# Mutating an antibody against a Bacillus phage ABA sandwich domain

The target is a phage ABA sandwich domain-containing protein from Bacillus, or possibly one domain of it.

Target sequence: MRSNAVINELIQDRLFNGYKKKITPDECFELLGDIVADELAFDNDGKVVNLKNFAGEMSLALQVVEKLQKDYGLNFYLSREHDFIGLEDWCASFDEYEAWAEKPEKATCLAALKALKIR

The binder is an antibody Fv, numbered sequentially along each chain.

Starting sequences: VH: QVQLVESGGGVVQPGRSLRLSCAASGFKSFLYDMHWVRQAPGKGLEWVAIIDGLFDDKYYADSVKGRFTISRDNSKNTLHLQMNSLRAEDTAIYYCARDRYPVIDGVLGGLMDVWGQGTTVTVSS VL: QSVLTQPPSVSEAPRQRVTISCSGSSSNIGGSDVNWYQQFPGKAPKLLIYYNNKRPSGVSDRFSGSKSGTSASLAISGLQSEDEAYYYCAAWDSSLNVIVFGGGTKLTVL

Predicted complex (target, then binder):
């Protein structure tokens, strides 16, 4: 299966305007007041942001839904059922942009990335 | 209903080219990873190529790199395999197949849940 | 030579059980899910088992899959003549960056 970390980074980058950067201990101390990380996520204004586990937590995946609805007006659908071929998984879609996964939060984030593919 | 139909196979001489097509219906193929898989007469399955559903990244088996090109025409919902510099060992039935999951960061899914009926390519002099 | 090793053929009497092995390595079966395909002569392959051990809704519960370490196994119980086919295992190989298939196993019901 695809890594949640890669999905989360792509969601942050494409939808929430962030990037990741290696930092030195001195930089970590300057930013956070302690030396607790060697890599941080930043927004385009250079402010530290938390890299959220969108694909691993449904409450965070719903923030992706809200953002896509706000920014692009897309309708969200989520179902669990067998498709025509007889496989059973979660299917999420933003309008026609569908994706399947074993977890609904992961299907949601994958569908979001497909919807962003043409934007 | 979800369906894949291949066409474009035929008999050609070595060194020539063929272009295979795969018409998809019942789903939008550009949202999915799509594969070509081949089967030489009396032999097993051999994976040939993939185009991914997120980034349109393309990957090829070593045996066809530089000679074959996978592509798709989203307006016609079709997948293509351009086969150049054909060799006798390319003789096979060629299947297109849908992968259920998109590739991220170059990792392939490999769960081919829908297959076409195949189209036969014969390369002989 | 296929990357995943399957016996070329297996046979067993009706109503009995047979297993088909699939041996690989840490770069494929050891790190990736195994899928199984059934192929009747003159027909396209069909997905039989996915995610190592799951069945599509139209596949009989006589078919079961398992995975341990770098090997996978397909078991077929209550053998019937309509089970005669070729069976292929497949997995992603992270060192080759390709999908690898087993060589296929011909099942004969005696």
């Amino acid at each position: 299966m695809r890594s949640n970390a890669v999905i989360n980074e792509l969601i942050q980058d494409r939808l929430f305007n962030g990037y990741k950067k290696k930092i030195t201990p001195d930089e970590c101390f300057e930013l956070l007041g302690d030396i607790v990380a060697d890599e941080l996520a930043f927004d385009n204004d250079g402010k530290v942001v938390n890299l959220k586990n969108f694909a691993g937590e449904m409450s965070l995946a719903l923030q992706v839904v809200e953002k896509l609805q706000k920014d692009y007006g897309l309708n969200f659908y989520l179902s669990r059922e067998h498709d025509f071929i007889g496989l059973e998984d979660w299917c999420a879609s933003f309008d026609e942009y569908e994706a399947w996964a074993e977890k609904p939060e992961k299907a949601t984030c994958l569908a979001a990335l497909k919807a962003l593919k043409i934007r | 209903q979800v369906q894949l139909v291949e066409s474009g196979g035929g008999v050609v001489q070595p060194g020539r080219s063929l272009r295979l097509s795969c018409a998809a219906s019942g789903f939008k193929s550009f949202l999915y990873d799509m594969h070509w898989v081949r089967q030489a007469p009396g032999k097993g399955l051999e994976w040939v190529a993939i185009i991914d559903g997120l980034f349109d990244d393309k990957y090829y088996a070593d045996s066809v790199k530089g000679r074959f090109t996978i592509s798709r025409d989203n307006s016609k919902n079709t997948l293509h395999l351009q086969m150049n510099s054909l060799r006798a060992e390319d003789t096979a039935i060629y299947y297109c197949a849908r992968d259920r999951y998109p590739v991220i960061d170059g990792v392939l899914g490999g769960l081919m849940d829908v297959w076409g009926q195949g189209t036969t390519v014969t390369v002989s002099s | 030579q296929s990357v995943l090793t399957q016996p070329p053929s297996v046979s067993e009497a009706p109503r009995q059980r047979v297993t088909i092995s699939c041996s690989g390595s840490s770069s494929n079966i050891g790190g990736s899910d195994v899928n199984w395909y059934q192929q009747f002569p003159g027909k396209a392959p069909k997905l039989l088992i996915y995610y190592n051990n799951k069945r599509p809704s139209g596949v009989s519960d006589r078919f079961s899959g398992s995975k341990s370490g770098t090997s996978a196994s397909l078991a077929i119980s209550g053998l019937q003549s309509e089970d005669e086919a070729y069976y292929y295992c497949a997995a992603w190989d992270s060192s080759l960056n390709v999908i690898v298939f087993g060589g296929g196993t011909k099942l004969t019901v005696l």

The target site spans a loop from D83 to D89 that mixes acidic and hydrophobic residues, a strand around W100, and helices carrying V6, L110, K114 and K117. All structures and effects on binding described here are computed, not measured in a laboratory. Each design is compared with the incumbent, the best so far.

## Heavy-chain F30Y

F30, in CDR-H1, makes a backbone hydrogen bond to target K117. Is binding preserved in the F30Y variant?

Prediction: Yes, essentially preserved. The starting design remains the incumbent.

Tyrosine keeps the bond, as might be expected of a backbone contact.

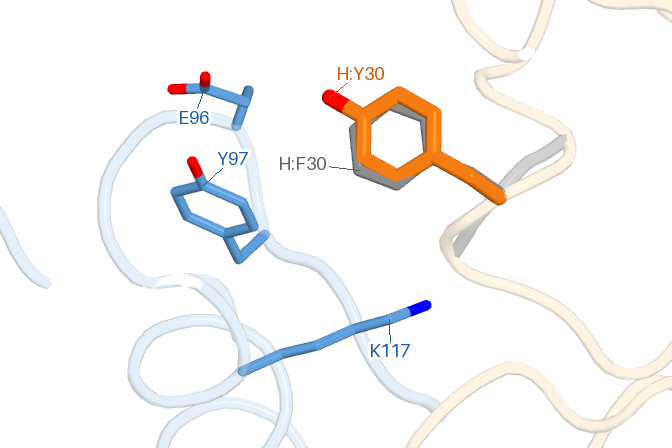
Heavy-chain F30Y, old side chain gray and new orange, with target E96, Y97 and K117 in blue. Here and below, any dashes link polar atoms that lie close in one sampled model; the text follows the consensus of the predictions, so the two can differ.

## Heavy-chain R100Y

R100, in CDR-H3, forms salt bridges with target D83 and D89 and rests against L87 and W100. Can I order R100Y without worrying about losing binding?

Prediction: No, binding likely drops sharply. R100 stays.

The variant cannot be placed reliably on the target. Losing the positive charge between those aspartates is a plausible cause.

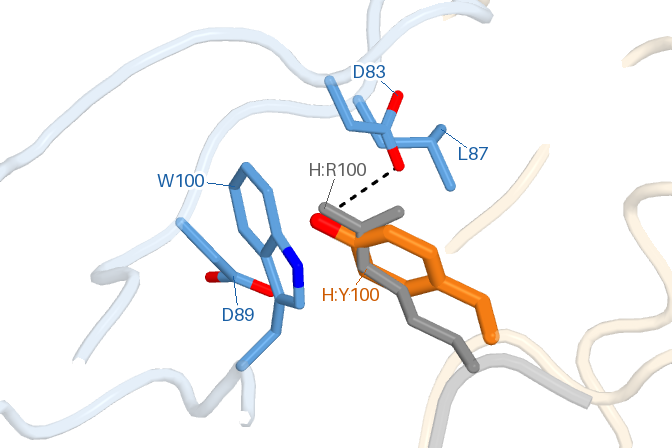
Heavy-chain R100Y with target D83, L87, D89 and W100.

## Heavy-chain Y32R

Y32, in CDR-H1, hydrogen-bonds to target E98 and W100 and lies against E98. What happens to binding with Y32R?

Prediction: It probably deteriorates severely. Y32 stays.

No dependable binding geometry emerges. Although target E98 is acidic, a flexible cation apparently cannot replace the ring and its hydroxyl.

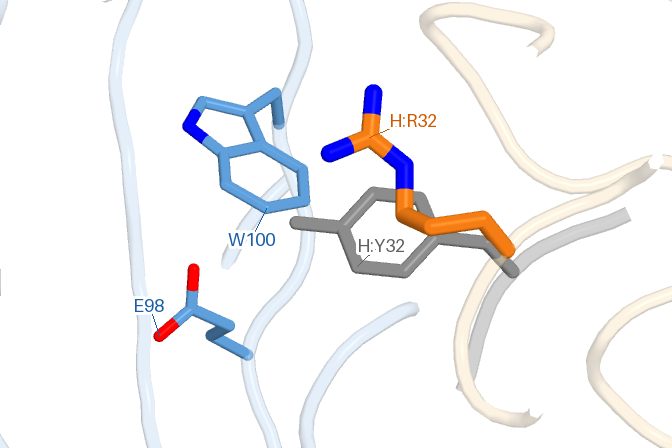
Heavy-chain Y32R with target E98 and W100.

## Heavy-chain D56F

D56, in CDR-H2, forms a salt bridge with target K117. Is binding preserved in the D56F variant?

Prediction: Yes, it is about the same. The incumbent stands.

Phenylalanine only grazes K117, which also loses its backbone hydrogen bond with heavy-chain G53. However, K117 no longer sits near the positive heavy-chain R72, which may offset these losses.

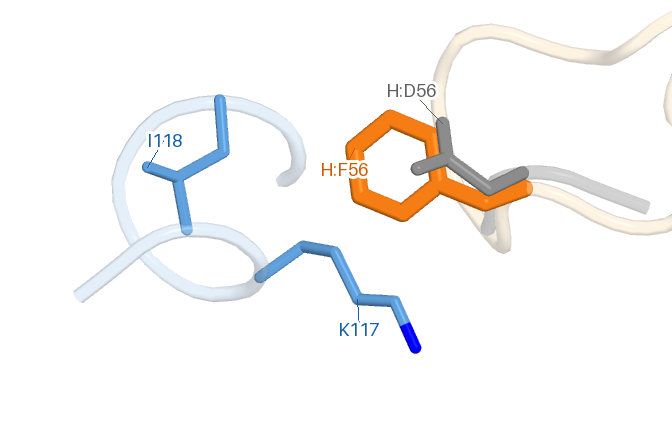
Heavy-chain D56F with target K117 and I118.

## Light-chain P56D

P56, in CDR-L2, sits against target L87. Can I order P56D without risking binding?

Prediction: No, binding likely falls steeply. P56 stays.

The new contacts are uncertain, but a carboxylate is probably a poor neighbour for the hydrophobic leucine, and proline's rigidity may matter too.

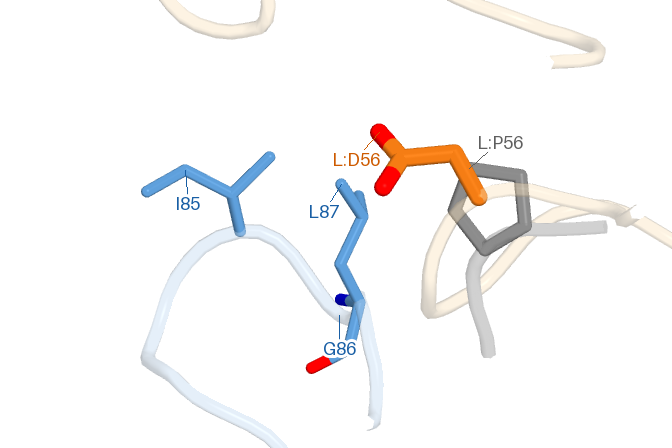
Light-chain P56D, laid onto the incumbent's pose, with target I85, G86 and L87.

## Heavy-chain F30M

F30 meets target K117 through a backbone hydrogen bond. What happens when the binder carries F30M?

Prediction: Binding probably stays level. The incumbent is unchanged.

Methionine keeps the bond and adds contact with target I118, to no evident benefit. This position seems to tolerate different large side chains.

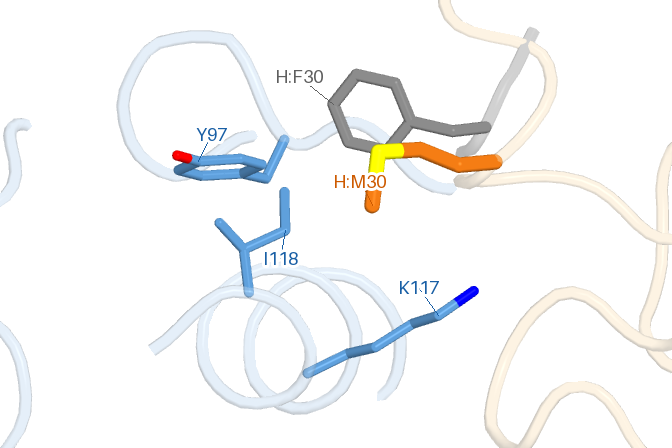
Heavy-chain F30M with target Y97, K117 and I118.

## Heavy-chain R100L

R100 pairs with target D83 and D89 while touching L87 and W100. Is binding preserved in the R100L variant?

Prediction: No, it is reduced. R100 is retained.

The modelled complex is too uncertain to read. Leucine could suit the hydrophobic neighbours, but it offers the aspartates nothing.

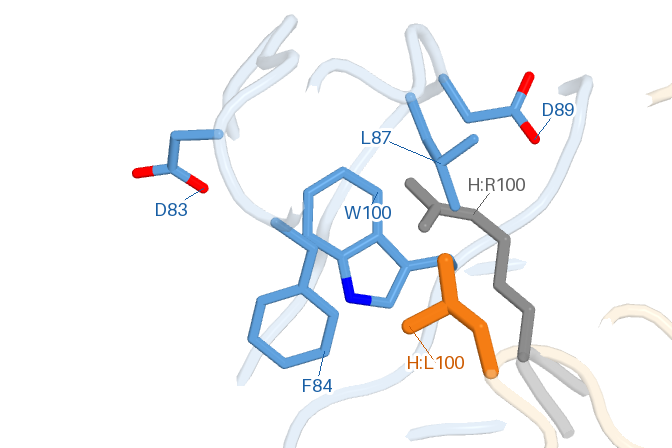
Heavy-chain R100L with target D83, F84, L87, D89 and W100.

## Light-chain S57T

S57, in CDR-L2, touches target G86, and their backbones share a hydrogen bond. Can I order S57T without losing binding?

Prediction: Yes, binding should hold steady. The incumbent stands.

Threonine keeps these contacts and adds hydrogen bonds to target H82 and the G86 backbone. Elsewhere, target K117 loses its bonds to heavy-chain G53 and D56, along with its unfavourable closeness to heavy-chain R72. The changes may cancel out.

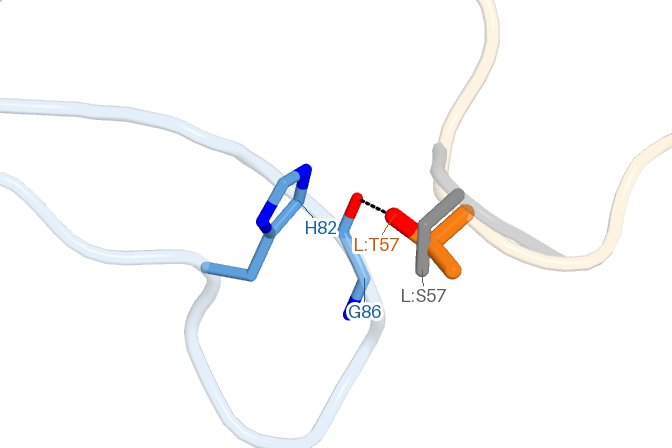
Light-chain S57T with target H82 and G86.

## Light-chain Y50F

Framework residue Y50 leans on target L87 and hydrogen-bonds to the backbone of E88. What happens to binding with Y50F?

Prediction: It probably deteriorates greatly. Y50 stays.

The variant has no trustworthy placement. Since only the hydroxyl is removed, its bond to E88 is probably important.

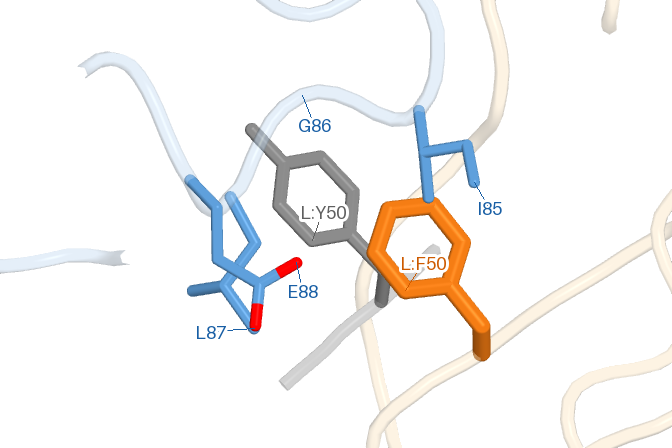
Light-chain Y50F with target I85, G86, L87 and E88.

## Light-chain Y50A

Y50 contacts target L87 and the E88 backbone. Is binding preserved when Y50A trims it to a methyl group?

Prediction: No, it is reduced. The incumbent remains.

The geometry is again uncertain, and alanine also lacks the hydroxyl. The contacts do not explain why it fares less badly than phenylalanine.

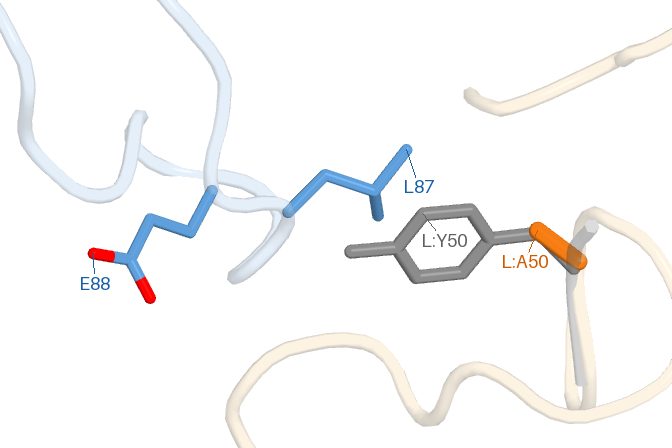
Light-chain Y50A, laid onto the incumbent's pose, with target L87 and E88.

## Heavy-chain V114F

V114, in CDR-H3, touches target I85. Can I order V114F without worrying about binding?

Prediction: Yes, binding should hold steady. The mutation is not carried forward.

Phenylalanine also touches I85, and heavy-chain F55 gains contact with target R14. The extra bulk seems tolerated but unrewarded.

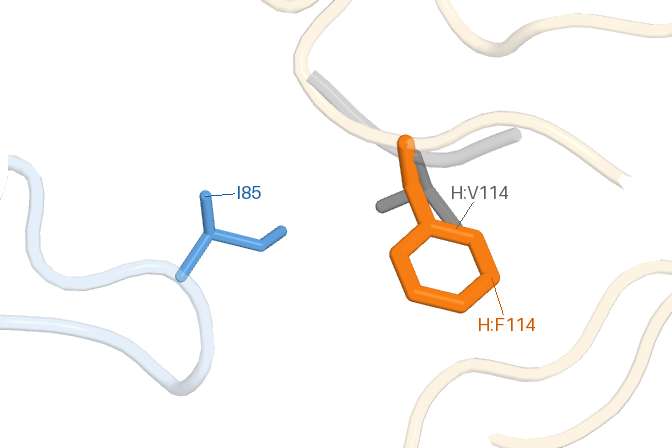
Heavy-chain V114F with target I85.

## Heavy-chain L31N

L31, in CDR-H1, lies against target Y97 and K114 and makes a backbone hydrogen bond to K114. What happens when the binder carries L31N?

Prediction: Binding probably improves. This design becomes the incumbent.

Asparagine keeps the Y97 contact and K114 bond, touches target E98, and hydrogen-bonds to the backbones of E96 and E98. Its amide likely satisfies backbone groups that leucine cannot. Elsewhere, heavy-chain F30 meets target E96, heavy-chain R72 is no longer near target K117, and light-chain Y51 loses contact with target E102.

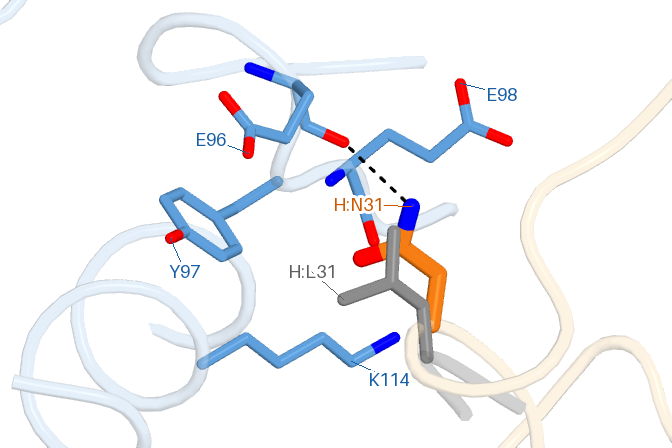
Heavy-chain L31N with target E96, Y97, E98 and K114.

## Heavy-chain G53A

In the incumbent, G53 of CDR-H2 only brushes target K114 and K117. Is binding preserved with G53A?

Prediction: Preserved and improved. G53A joins L31N in the incumbent.

Alanine restores the starting design's backbone hydrogen bond to K117, and heavy-chain I104 regains contact with target V6. Being less flexible than glycine, alanine may steady the loop in a suitable shape.

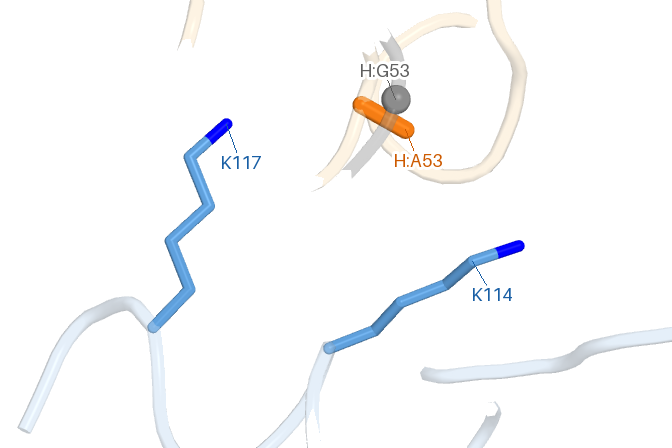
Heavy-chain G53A with target K114 and K117.

## Heavy-chain R100N

R100 still bridges target D83 and D89 and contacts L87 and W100. Can I order R100N without losing binding?

Prediction: No, binding likely drops sharply. The incumbent stands.

Asparagine hydrogen-bonds to D83, but the salt bridges vanish and the antibody shifts. Heavy-chain Y32 and Y101 lose packing against target W100, and heavy-chain P102 leaves target L110, although heavy-chain V103 reaches target R2. With the tyrosine and leucine results, this suggests that arginine's combination of charge and reach matters.

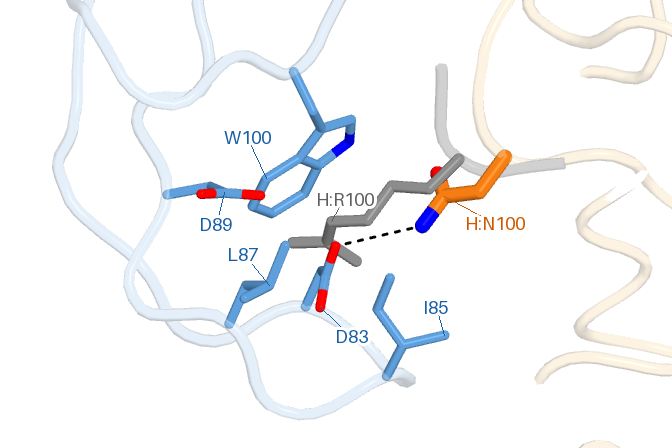
Heavy-chain R100N with target D83, I85, L87, D89 and W100.

## Heavy-chain P102T

In the incumbent, P102 of CDR-H3 rests on target L110. What happens to binding with P102T?

Prediction: It probably improves. P102T is carried forward with L31N and G53A.

Threonine keeps the L110 contact while touching and hydrogen-bonding to target K114. Its methyl and hydroxyl plausibly suit this partly hydrophobic, partly polar helix face. Heavy-chain D113 also ceases to sit near the like-charged target D83, while heavy-chain F55 and light-chain L47 lose contact with target L10 and L87, respectively.

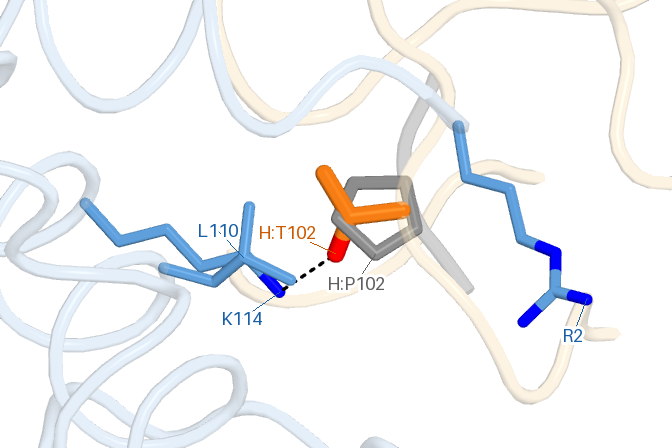
Heavy-chain P102T with target R2, L110 and K114.

## Light-chain Y50V

Y50 still touches target L87 and bonds to the E88 backbone. Is binding preserved in the Y50V variant?

Prediction: No, it is reduced. Y50 stays.

Valine touches target I85 instead. Heavy-chain R100 trades target L87 for F84, and heavy-chain Y101 loses packing against target D89. Like phenylalanine and alanine, valine lacks the hydroxyl that seems to secure this loop.

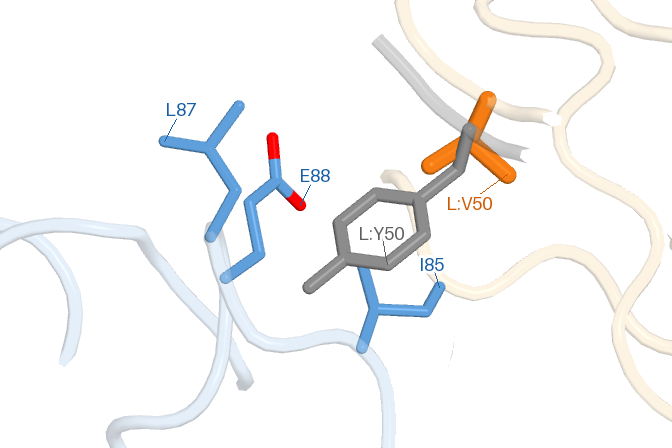
Light-chain Y50V with target I85, L87 and E88.

## Heavy-chain L31N+G53A+P102T

This is the best design overall, with a confidently modelled interface and far better predicted binding than the start.

Final sequences: VH: QVQLVESGGGVVQPGRSLRLSCAASGFKSFNYDMHWVRQAPGKGLEWVAIIDALFDDKYYADSVKGRFTISRDNSKNTLHLQMNSLRAEDTAIYYCARDRYTVIDGVLGGLMDVWGQGTTVTVSS VL: QSVLTQPPSVSEAPRQRVTISCSGSSSNIGGSDVNWYQQFPGKAPKLLIYYNNKRPSGVSDRFSGSKSGTSASLAISGLQSEDEAYYYCAAWDSSLNVIVFGGGTKLTVL

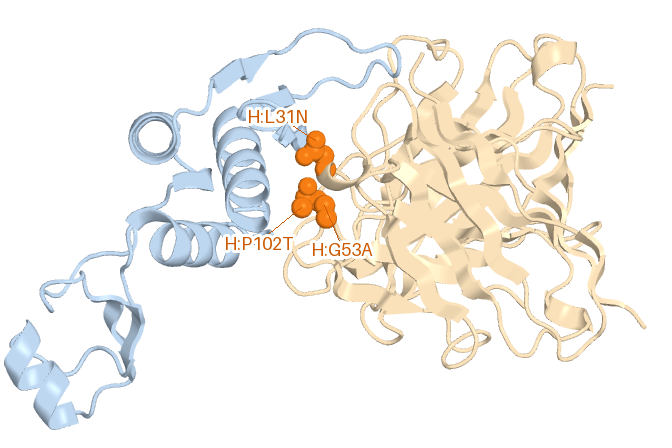
The final complex, target pale blue and binder pale orange, with the mutated side chains as orange spheres.

## What this target wants

At the target's D83–D89 loop, the predictions favor a long cation, heavy-chain R100, for the aspartates. They also favor light-chain Y50 and P56 against target L87, with the tyrosine hydroxyl reaching the E88 backbone.

Along the target's strand, they favor hydrogen bonding from an amide at heavy-chain 31 and a tyrosine at 32. Beside the helix bearing L110, K114 and K117, they prefer alanine to glycine at heavy-chain 53, and threonine to proline at 102.

The mutations tried at heavy-chain 30, 56 and 114 and light-chain 57 leave predicted binding level, so an added contact is no guarantee of a gain. The predictions argue against neutralizing heavy-chain R100, removing the light-chain Y50 hydroxyl, or placing arginine at heavy-chain 32 or aspartate at light-chain 56.